Target, the folate-binding protein YgfZ from Candidatus Thiodubiliella endoseptemdiera, possibly one domain of it: MLKRTPKLKVSGKDAQSFLQGQLSNDIDKIANGEWQLNAYCQHQGRIIALMWVQKQGDDFYLDFAPDLQTVVHNRLKMFALNAEVIFSEVNHQENPAEGAQVTLATSEKFIPQDLNLDIDEVGVSFTKGCYPGQEVVARVHYLGKPKKRLYQFECDFEVLPLDKITLEDDTKTVGTVLNQVKYCFFAVLKIAERGQTLFINNKPIKLLELTDFSH
Starting binder, a minibinder of 70 residues: VSKKLINLLIELIMMLLEFLRFLAEHGGGGSSSDDDFFSDEDEVSPEEYIAMMVRMMAKTLREMVEEARQ

In silico complex, binder last:
């Protein structure tokens, strides 16, 4: 069971409707105490923060990377000027990430489909009302197809966010690292290249599987 | 001034700022990162971005007209 460490509490009479208009998934479907995966996107469909949202009574708790605290809080506050919403920063013990994570370094680099959020609507609802960037997300879903996906990889050396994945004897970027957890890392990779021998800094890496958030 | 108009103005200002930042980082034919990996069909052209703003304004105006009919 993953340990969540919420960074921001959202309360007030308009909390649910406000978050429904800001986030990518259907906030109206969160059962009390349940965590739901969401993307907080800017208007071009790029993910500012990947976050888990929990409902506790009429209050909501947001868990996302700690270095995004100021960015997320200030932006939500800007769009809440005419809503009865209260934001409270939650004290938390900083812990290493336990799975795929978007941090400040990787913020605004990917669309929800790049991070597999469309698969089984785990992080995006295609039947809810509007939210920032929805037109781009919907266009990829209905008119296009994903060309990049988030995969889990194995390596025994250190990798950094945005490190480039390449083919053998090639400088062209075919993937980019999201984050590392112990002996695994998560990276967005062009789907067409998943059967190739892949490298970071001239060291081979091993593709394990498509990243699954359903747990 | 209605809450819908205020919210529209906030969204338009934010969309414009985000677009200008994108232009400052990626526009003018210069590349700020690996071009092929991040610059695929999911990027919004200037023309499409203007169209998105126009559609947002039209939607808000339609909603304001519907409110006025009540």
């Amino acid at each position: 069971m993953l340990k969540r460490t919420p960074k921001l509490k959202v309360s007030g009479k308009d909390a649910q409707s406000f978050l429904q208009g800001q986030l990518s998934n259907d906030i109206d479907k969160i059962a009390n105490g349940e965590w739901q995966l969401n993307a907080y996107c800017q208007h071009q469909g790029r993910i500012i923060a990947l976050m888990w949202v929990q409902k506790q009574g009429d209050d909501f708790y947001l868990d996302f990377a700690p270095d995004l605290q100021t960015v997320v809080h200030n932006r939500l506050k800007m769009f809440a000027l005419n809503a009865e919403v209260i934001f409270s920063e939650v004290n938390h013990q900083e812990n290493p990430a336990e799975g795929a994570q978007v941090t400040l370094a990787t913020s605004e680099k990917f669309i929800p489909q790049d991070l597999n959020l469309d698969i089984d609507e785990v992080g995006v609802s295609f039947t809810k009302g509007c939210y920032p960037g929805q037109e781009v997300v919907a266009r990829v879903h209905y008119l296009g197809k994903p060309k990049k996906r988030l995969y889990q990889f194995e390596c025994d050396f250190e990798v950094l966010p945005l490190d480039k994945i390449t083919l053998e004897d090639d400088t062209k970027t075919v993937g980019t690292v999201l984050n590392q957890v112990k002996y695994c890392f998560f990276a967005v990779l062009k789907i067409a290249e998943r059967g190739q021998t892949l490298f970071i800094n001239n060291k081979p890496i091993k593709l394990l599987e498509l990243t699954d958030f359903s747990h | 001034v209605s809450k819908k108009l205020i919210n529209l103005l906030i969204e338009l200002i934010m969309m414009l700022l985000e677009f200008l930042r994108f232009l400052a980082e990626h526009g003018g034919g210069g590349s700020s990162s690996d071009d092929d990996f991040f610059s695929d069909e999911d990027e919004v052209s200037p023309e499409e971005y203007i169209a998105m703003m126009v559609r947002m304004m039209a939607k808000t105006l339609r909603e304001m007209v519907e409110e006025a009919r009540q």

The site on the target mixes greasy and charged surface. M78, F79 and L81 form a greasy patch, with H43 and Q44 in a nearby loop. Basic residues (R46, R75, R139, K147, K148) are spread around the site, and so are the acids E108, D114 and E135. The binder meets this surface with three helices and a loop. On helix 1, I10, E11 and M14 lie against the target's F79, M15 against H43, and E18 pairs with R75. On helix 2, F37 and F38 cover strand residues such as V174 and T176. The loop and helix 3 add mostly charged and polar contacts. Structures and binding changes alike are computed by a prediction model, and nothing here has been measured. Each variant is compared with the baseline, the best design so far.

Start on helix 1 with M15->R, which swaps a greasy side chain for a long, positively charged one. The result is a large predicted loss, and the baseline stays. M15 packs against the target's H43. With R15 the model no longer places the binder with confidence, so there are no new contacts to read. A likely reason is that a charged side chain is a poor replacement for a greasy one here.

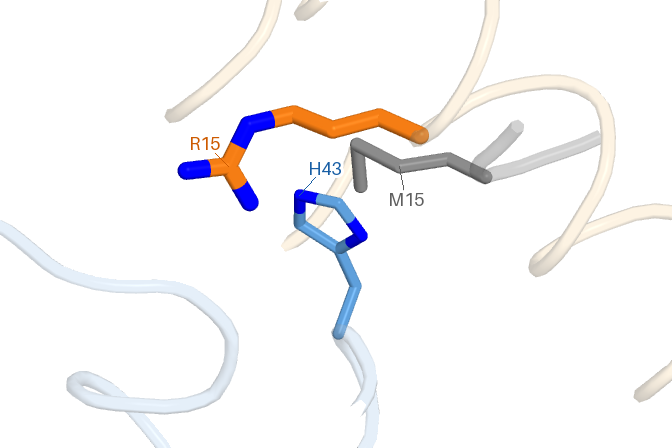
M15->R in close-up, with the old side chain in gray, the new one in orange and the target's H43 in blue. Here and below, any dashes link polar atoms that lie close in one sampled model; the text goes by what most predictions agree on, which may be fewer bonds.

Now the loop: D42->N keeps the size of the side chain and removes its negative charge. This variant brings a predicted gain and becomes the baseline. D42 forms a salt bridge with the target's R46 and packs on I111, but it also sits near D114, another acid. N42 gives up those contacts, packs on the target's V140 and hydrogen-bonds to the backbone of K145. The gain probably owes something to relief from the repulsion between D42 and D114.

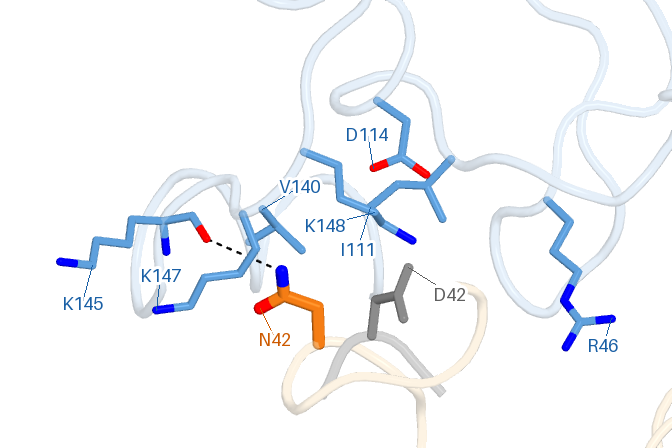
D42->N in close-up, with the target's R46, I111, D114, V140, K145, K147 and K148.

The next variant pairs E11->Q on helix 1 with N42->D, which restores the original loop residue. It shows a predicted loss, so N42 stays in the baseline. E11 hydrogen-bonds to the target's H43 and packs on F79, while Q11 keeps only faint contact with either. D42 is again close to the target's D114, and the contacts with V140 and K145 are gone. Renewed repulsion at D114 may contribute, but the two substitutions come together and their shares cannot be separated.

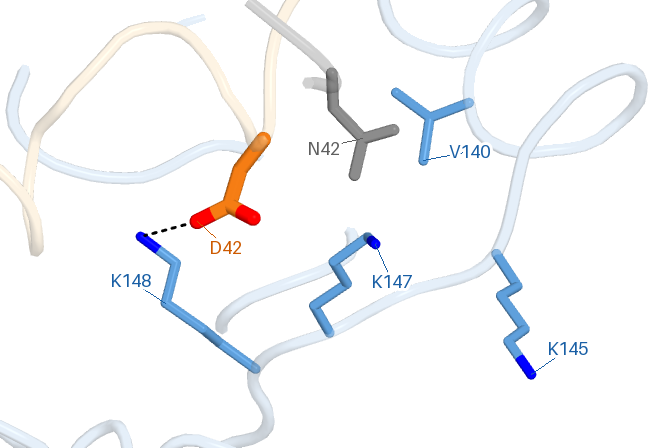
N42->D in close-up, with the target's V140, K145, K147 and K148.

E11->D and M14->S both shorten side chains on helix 1. The prediction is level with the baseline, which is kept. D11 holds the hydrogen bond to the target's H43 but loses the packing on F79. M14 packs on the target's M78 and F79, and S14 makes only slight contact there. Elsewhere, N42 loses its hydrogen bond to K145, E43 its salt bridge with R46, and V44 its packing on V136, while E18 gains packing on H43. With so much contact lost, the contacts do not explain why the result holds level.

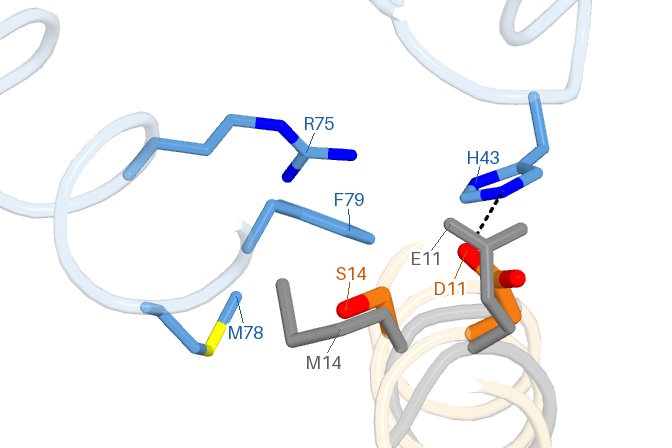
M14->S and E11->D in close-up, with the target's H43, R75, M78 and F79.

Further along helix 1, R21->E reverses a charge and E25->D shortens an acid. Together they give a predicted loss, and the baseline is unchanged. R21 has a salt bridge with the target's E108, whereas E21 places an acid beside that acid. E25 has a salt bridge with the target's R46, and D25 has no steady contact. N7 also loses its hydrogen bond to N82. Repulsion at E108 is a plausible cause, though the variant does not isolate it from the change at 25.

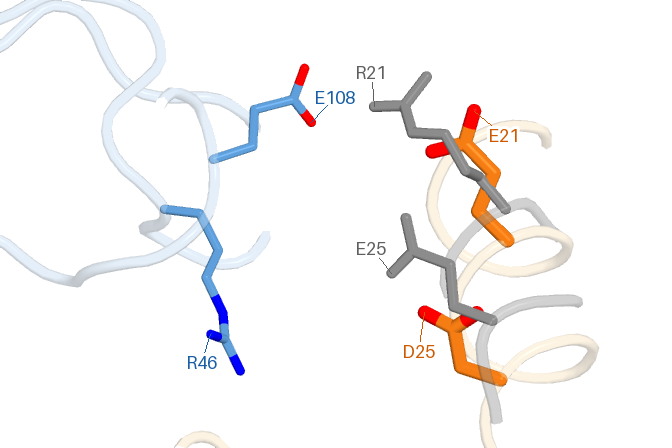
R21->E and E25->D in close-up, with the target's R46 and E108.

F19->Q replaces an aromatic side chain on helix 1 with a polar one. The predicted loss is large, and the baseline stands. F19 has only marginal contact with the target's Q44, so lost target contact is a weak explanation. With Q19 the model cannot settle on a binding arrangement. F19 may matter more to the binder's own greasy packing, which a polar side chain would disturb.

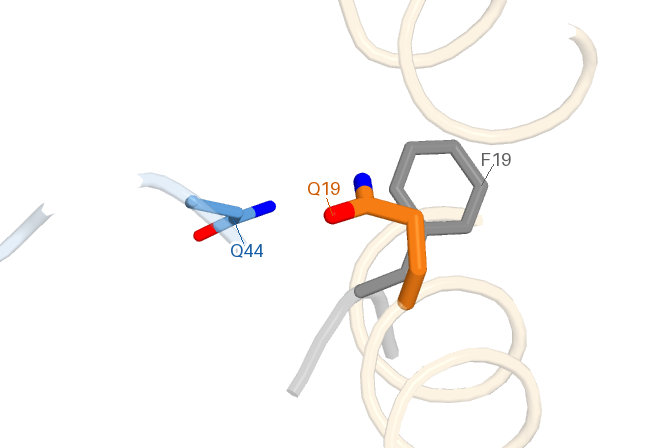
F19->Q in close-up, laid onto the earlier design's pose, with the target's Q44.

K4->R, near the start of helix 1, exchanges one positively charged side chain for another. The prediction does not move, and neither does the baseline. Neither K4 nor R4 has a steady contact with the target, which fits a conservative change away from the interface.

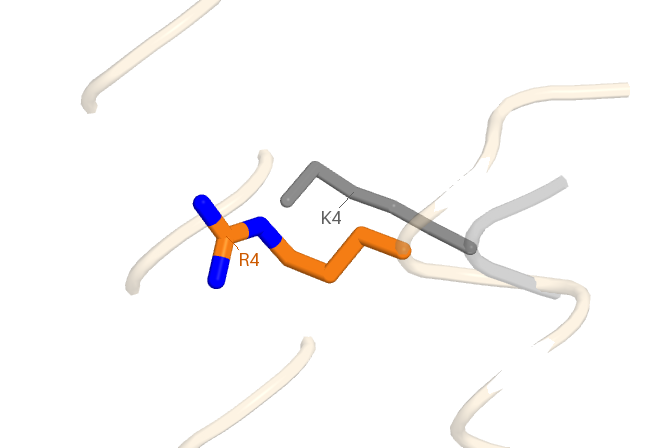
K4->R in close-up, with no target residue close enough to be drawn.

The following variant combines M15->I with H26->G at the end of helix 1. It is a predicted loss, and M15 and H26 remain in the baseline. I15 still packs on the target's H43, as M15 does, and H26 has only a trace of contact with R46 to lose. Other contacts shift: I10 no longer packs on M78, E25 loses its salt bridge with R46, and N42 loses its hydrogen bond to K145, while V44 gains packing on the target's Q44. These losses may add up, but the contacts do not say which substitution is responsible.

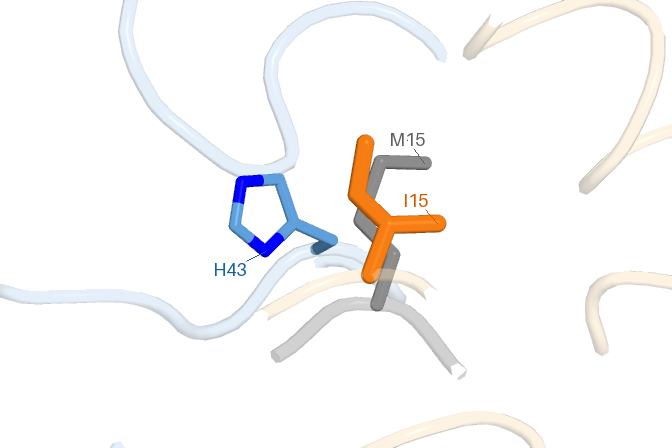
M15->I in close-up, with the target's H43.

M14->K puts a positive charge where a greasy side chain was. This variant takes a large predicted loss, leaving the baseline as it is. M14 packs on the target's M78 and F79, and K14 yields no reliable placement at all. The probable problem is a charge facing a greasy patch, since the neutral S14, tested alongside E11->D, holds level.

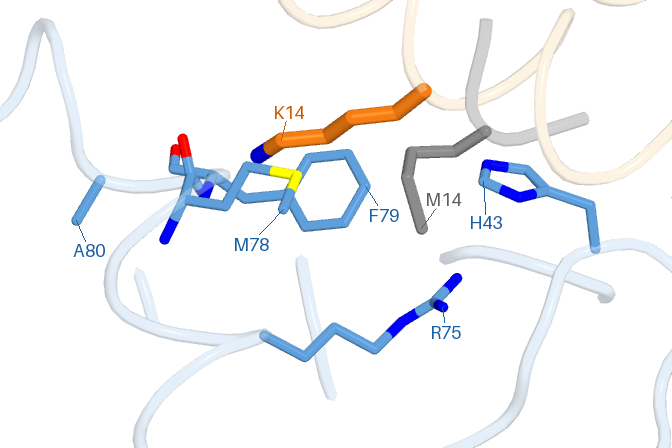
M14->K in close-up, laid onto the earlier design's pose, with the target's H43, R75, M78, F79 and A80.

Next come E11->N on helix 1 and N42->F in the loop. The pair comes out level, and the baseline is kept. N11 retains the hydrogen bond to the target's H43 without the packing on F79. F42 packs on R139, V140 and G144, a wider contact than N42 has, but gives up the hydrogen bond to K145. Salt bridges from E25 to R46 and from D40 to K148 are lost too, as is E41's packing on K147. The bulk of F42 may offset some of this.

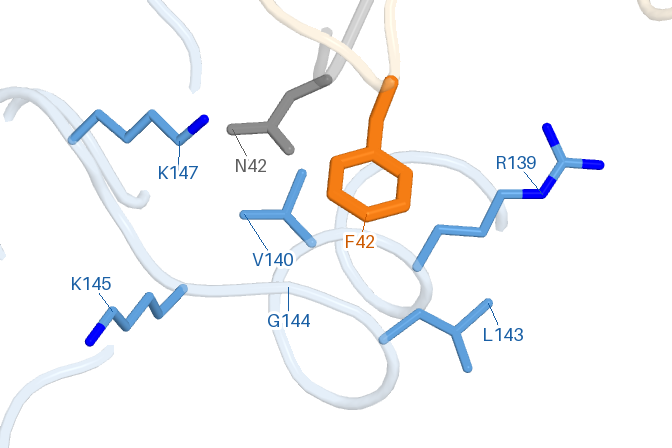
N42->F in close-up, with the target's R139, V140, L143, G144, K145 and K147.

E18->K reverses a charge on helix 1, and F38->L trades an aromatic for a smaller greasy side chain on helix 2. The predicted loss is large, so both original residues stay. E18 packs on the target's Q42, hydrogen-bonds to H43 and forms a salt bridge with R75. F38 packs on K109, F110 and T176. No dependable placement emerges for the variant. K18 would bring a positive charge towards R75, a likely penalty, but the loss of F38 could matter as much.

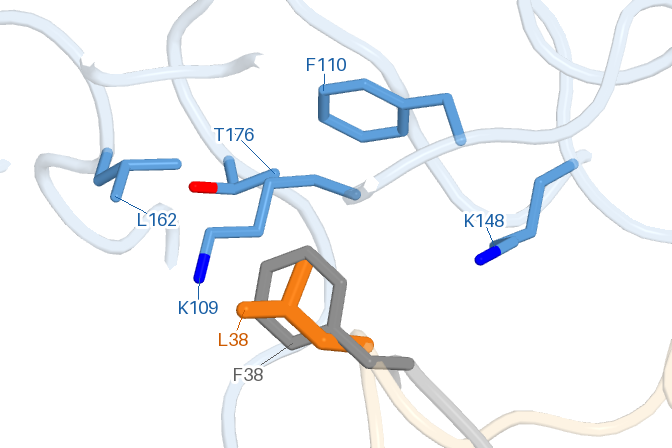
F38->L in close-up, with the target's K109, F110, K148, L162 and T176.

E18->L tests the same helix 1 position alone, with a neutral, greasy side chain. The outcome is no predicted change, and the baseline keeps E18. L18 loses the hydrogen bonds to H43 and the salt bridge with R75, yet it packs on the target's Q42 and Q44. E25 and E43 also lose their salt bridges with R46, and N42 its hydrogen bond to K145, while the backbone of F38 gains one to R46. Greasy packing may compensate for the lost charge pairing.

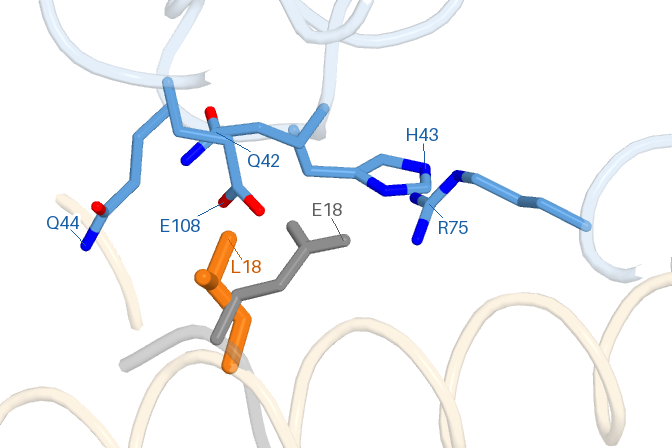
E18->L in close-up, with the target's Q42, H43, Q44, R75 and E108.

R21->Y returns to position 21 with a neutral aromatic side chain. It too is level with the baseline, which does not change. The salt bridge with the target's E108 disappears, and Y21 finds no steady contact. K3, I6 and N7 gain packing on the target's L81, while N7 loses its hydrogen bond to N82 and E41 its contacts with K147. Unlike E21, Y21 brings no negative charge towards E108, which may be why it is tolerated.

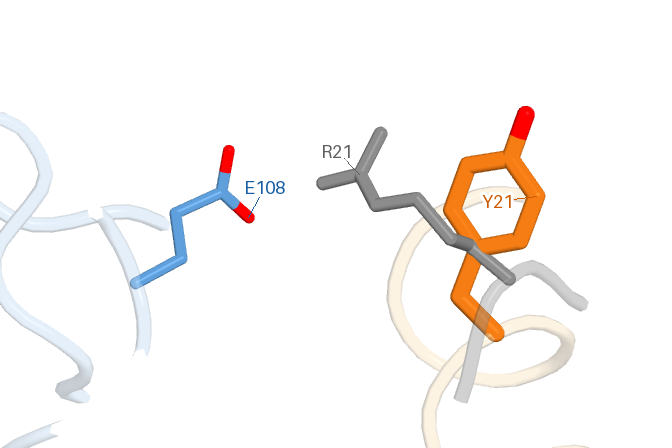
R21->Y in close-up, with the target's E108.

V44->L lengthens a greasy side chain in the loop. It earns a predicted gain and becomes the new baseline. L44 still packs on the target's V136, and its backbone now hydrogen-bonds to the target's Q44. E18 gains packing on H43, while E41 loses packing on K147 and N42 its hydrogen bond to K145. The larger greasy side chain probably suits V136 somewhat better.

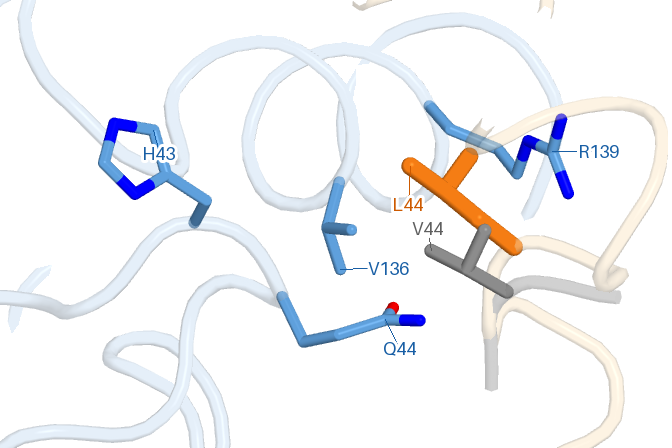
V44->L in close-up, with the target's H43, Q44, V136 and R139.

E11->K, made alone, reverses the charge at position 11. A predicted loss follows, and E11 stays in the baseline. E11 hydrogen-bonds to the target's H43 and packs on it, but K11 is left with marginal contact to H43 and F79. Elsewhere, R55 loses its salt bridge with E135 and Y49 its packing on H43, though N42, L44 and M56 pick up new packing. Losing the polar link to H43 is a reasonable explanation.

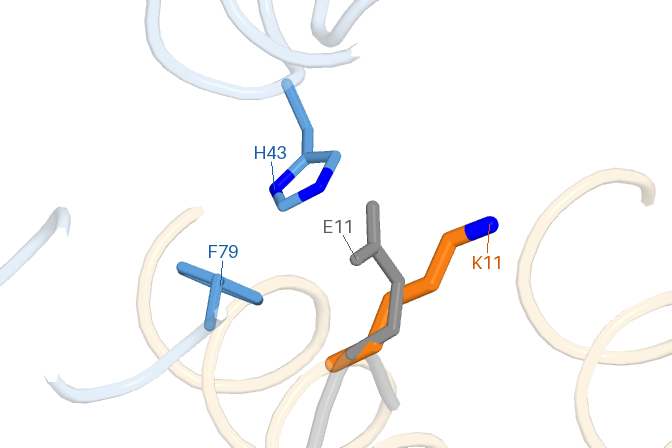
E11->K in close-up, with the target's H43 and F79.

On helix 3, Y49->I replaces an aromatic with a smaller greasy side chain, and T60->V replaces a polar side chain with a greasy one. The pair gives a predicted gain, and both enter the baseline. Y49 packs on the target's H43 and Q44, and I49 only on Q44. Residue 60 has no steady target contact before or after. On helix 1, K3 and I6 gain packing on L81, and N7 a hydrogen bond to the backbone of F79, while I10 loses its packing on L81. The local contacts do not explain the gain, and neither substitution can claim it alone.

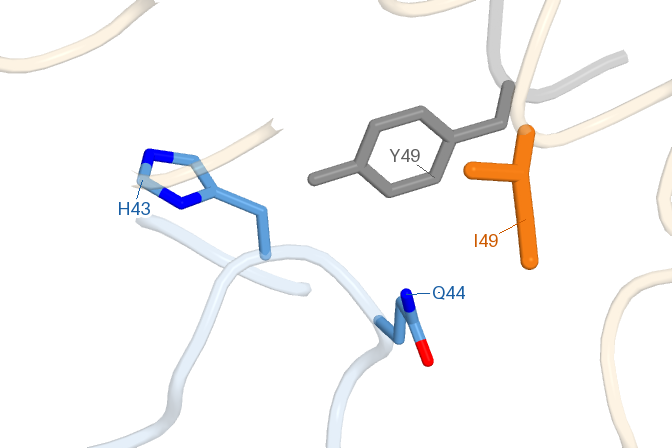
Y49->I in close-up, with the target's H43 and Q44.

The best design overall is this latest baseline, which carries D42->N, V44->L, Y49->I and T60->V. It shows a large predicted gain over the starting design, with a confidently modelled interface.

Final binder: VSKKLINLLIELIMMLLEFLRFLAEHGGGGSSSDDDFFSDENELSPEEIIAMMVRMMAKVLREMVEEARQ

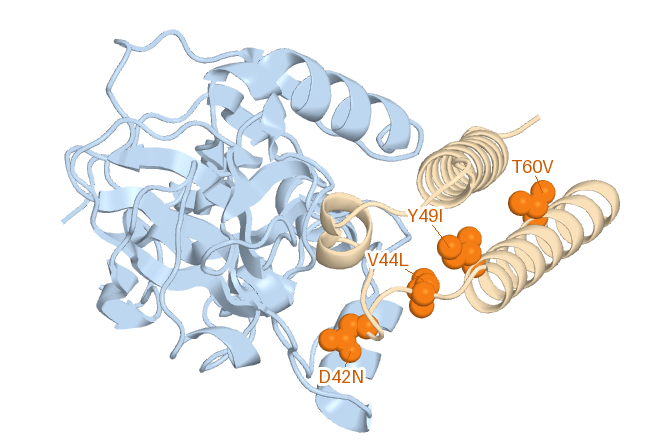
The whole final complex, with the target in pale blue, the binder in pale orange and the side chains that differ from the start as orange spheres.

What does this target want from a binder? On helix 1, the predictions favor greasy, uncharged side chains facing M78, F79 and H43. M14 and M15 fill that role: K14 and R15 both bring large predicted losses, S14 is tolerated in a paired variant, and I15 falls short in another. At position 11, they favor a side chain that keeps the hydrogen bond to H43. D11 and N11 keep it and hold level, while Q11 and K11 lose it and do worse, although only K11 is tested alone.

Charge needs care around R75 and E108. E18 and L18 are predicted to be equivalent, so the salt bridge with R75 looks dispensable, while K18 appears only in a failed pair. R21 can become Y, but E21, tested with E25->D, is disfavored. F19 is worth keeping even though it hardly meets the target. F38 should be changed cautiously, because F38->L is tested only beside E18->K.

In the loop, a neutral residue at 42 is favored near D114, with N the best supported, and L is favored over V at 44, against V136. On helix 3, I49 and V60 are favored as a pair. F37, E48 and R55 also make modelled contacts, with the K148 and V174 strands, R139 and E135 respectively, but no variant changes them, so their importance remains untested.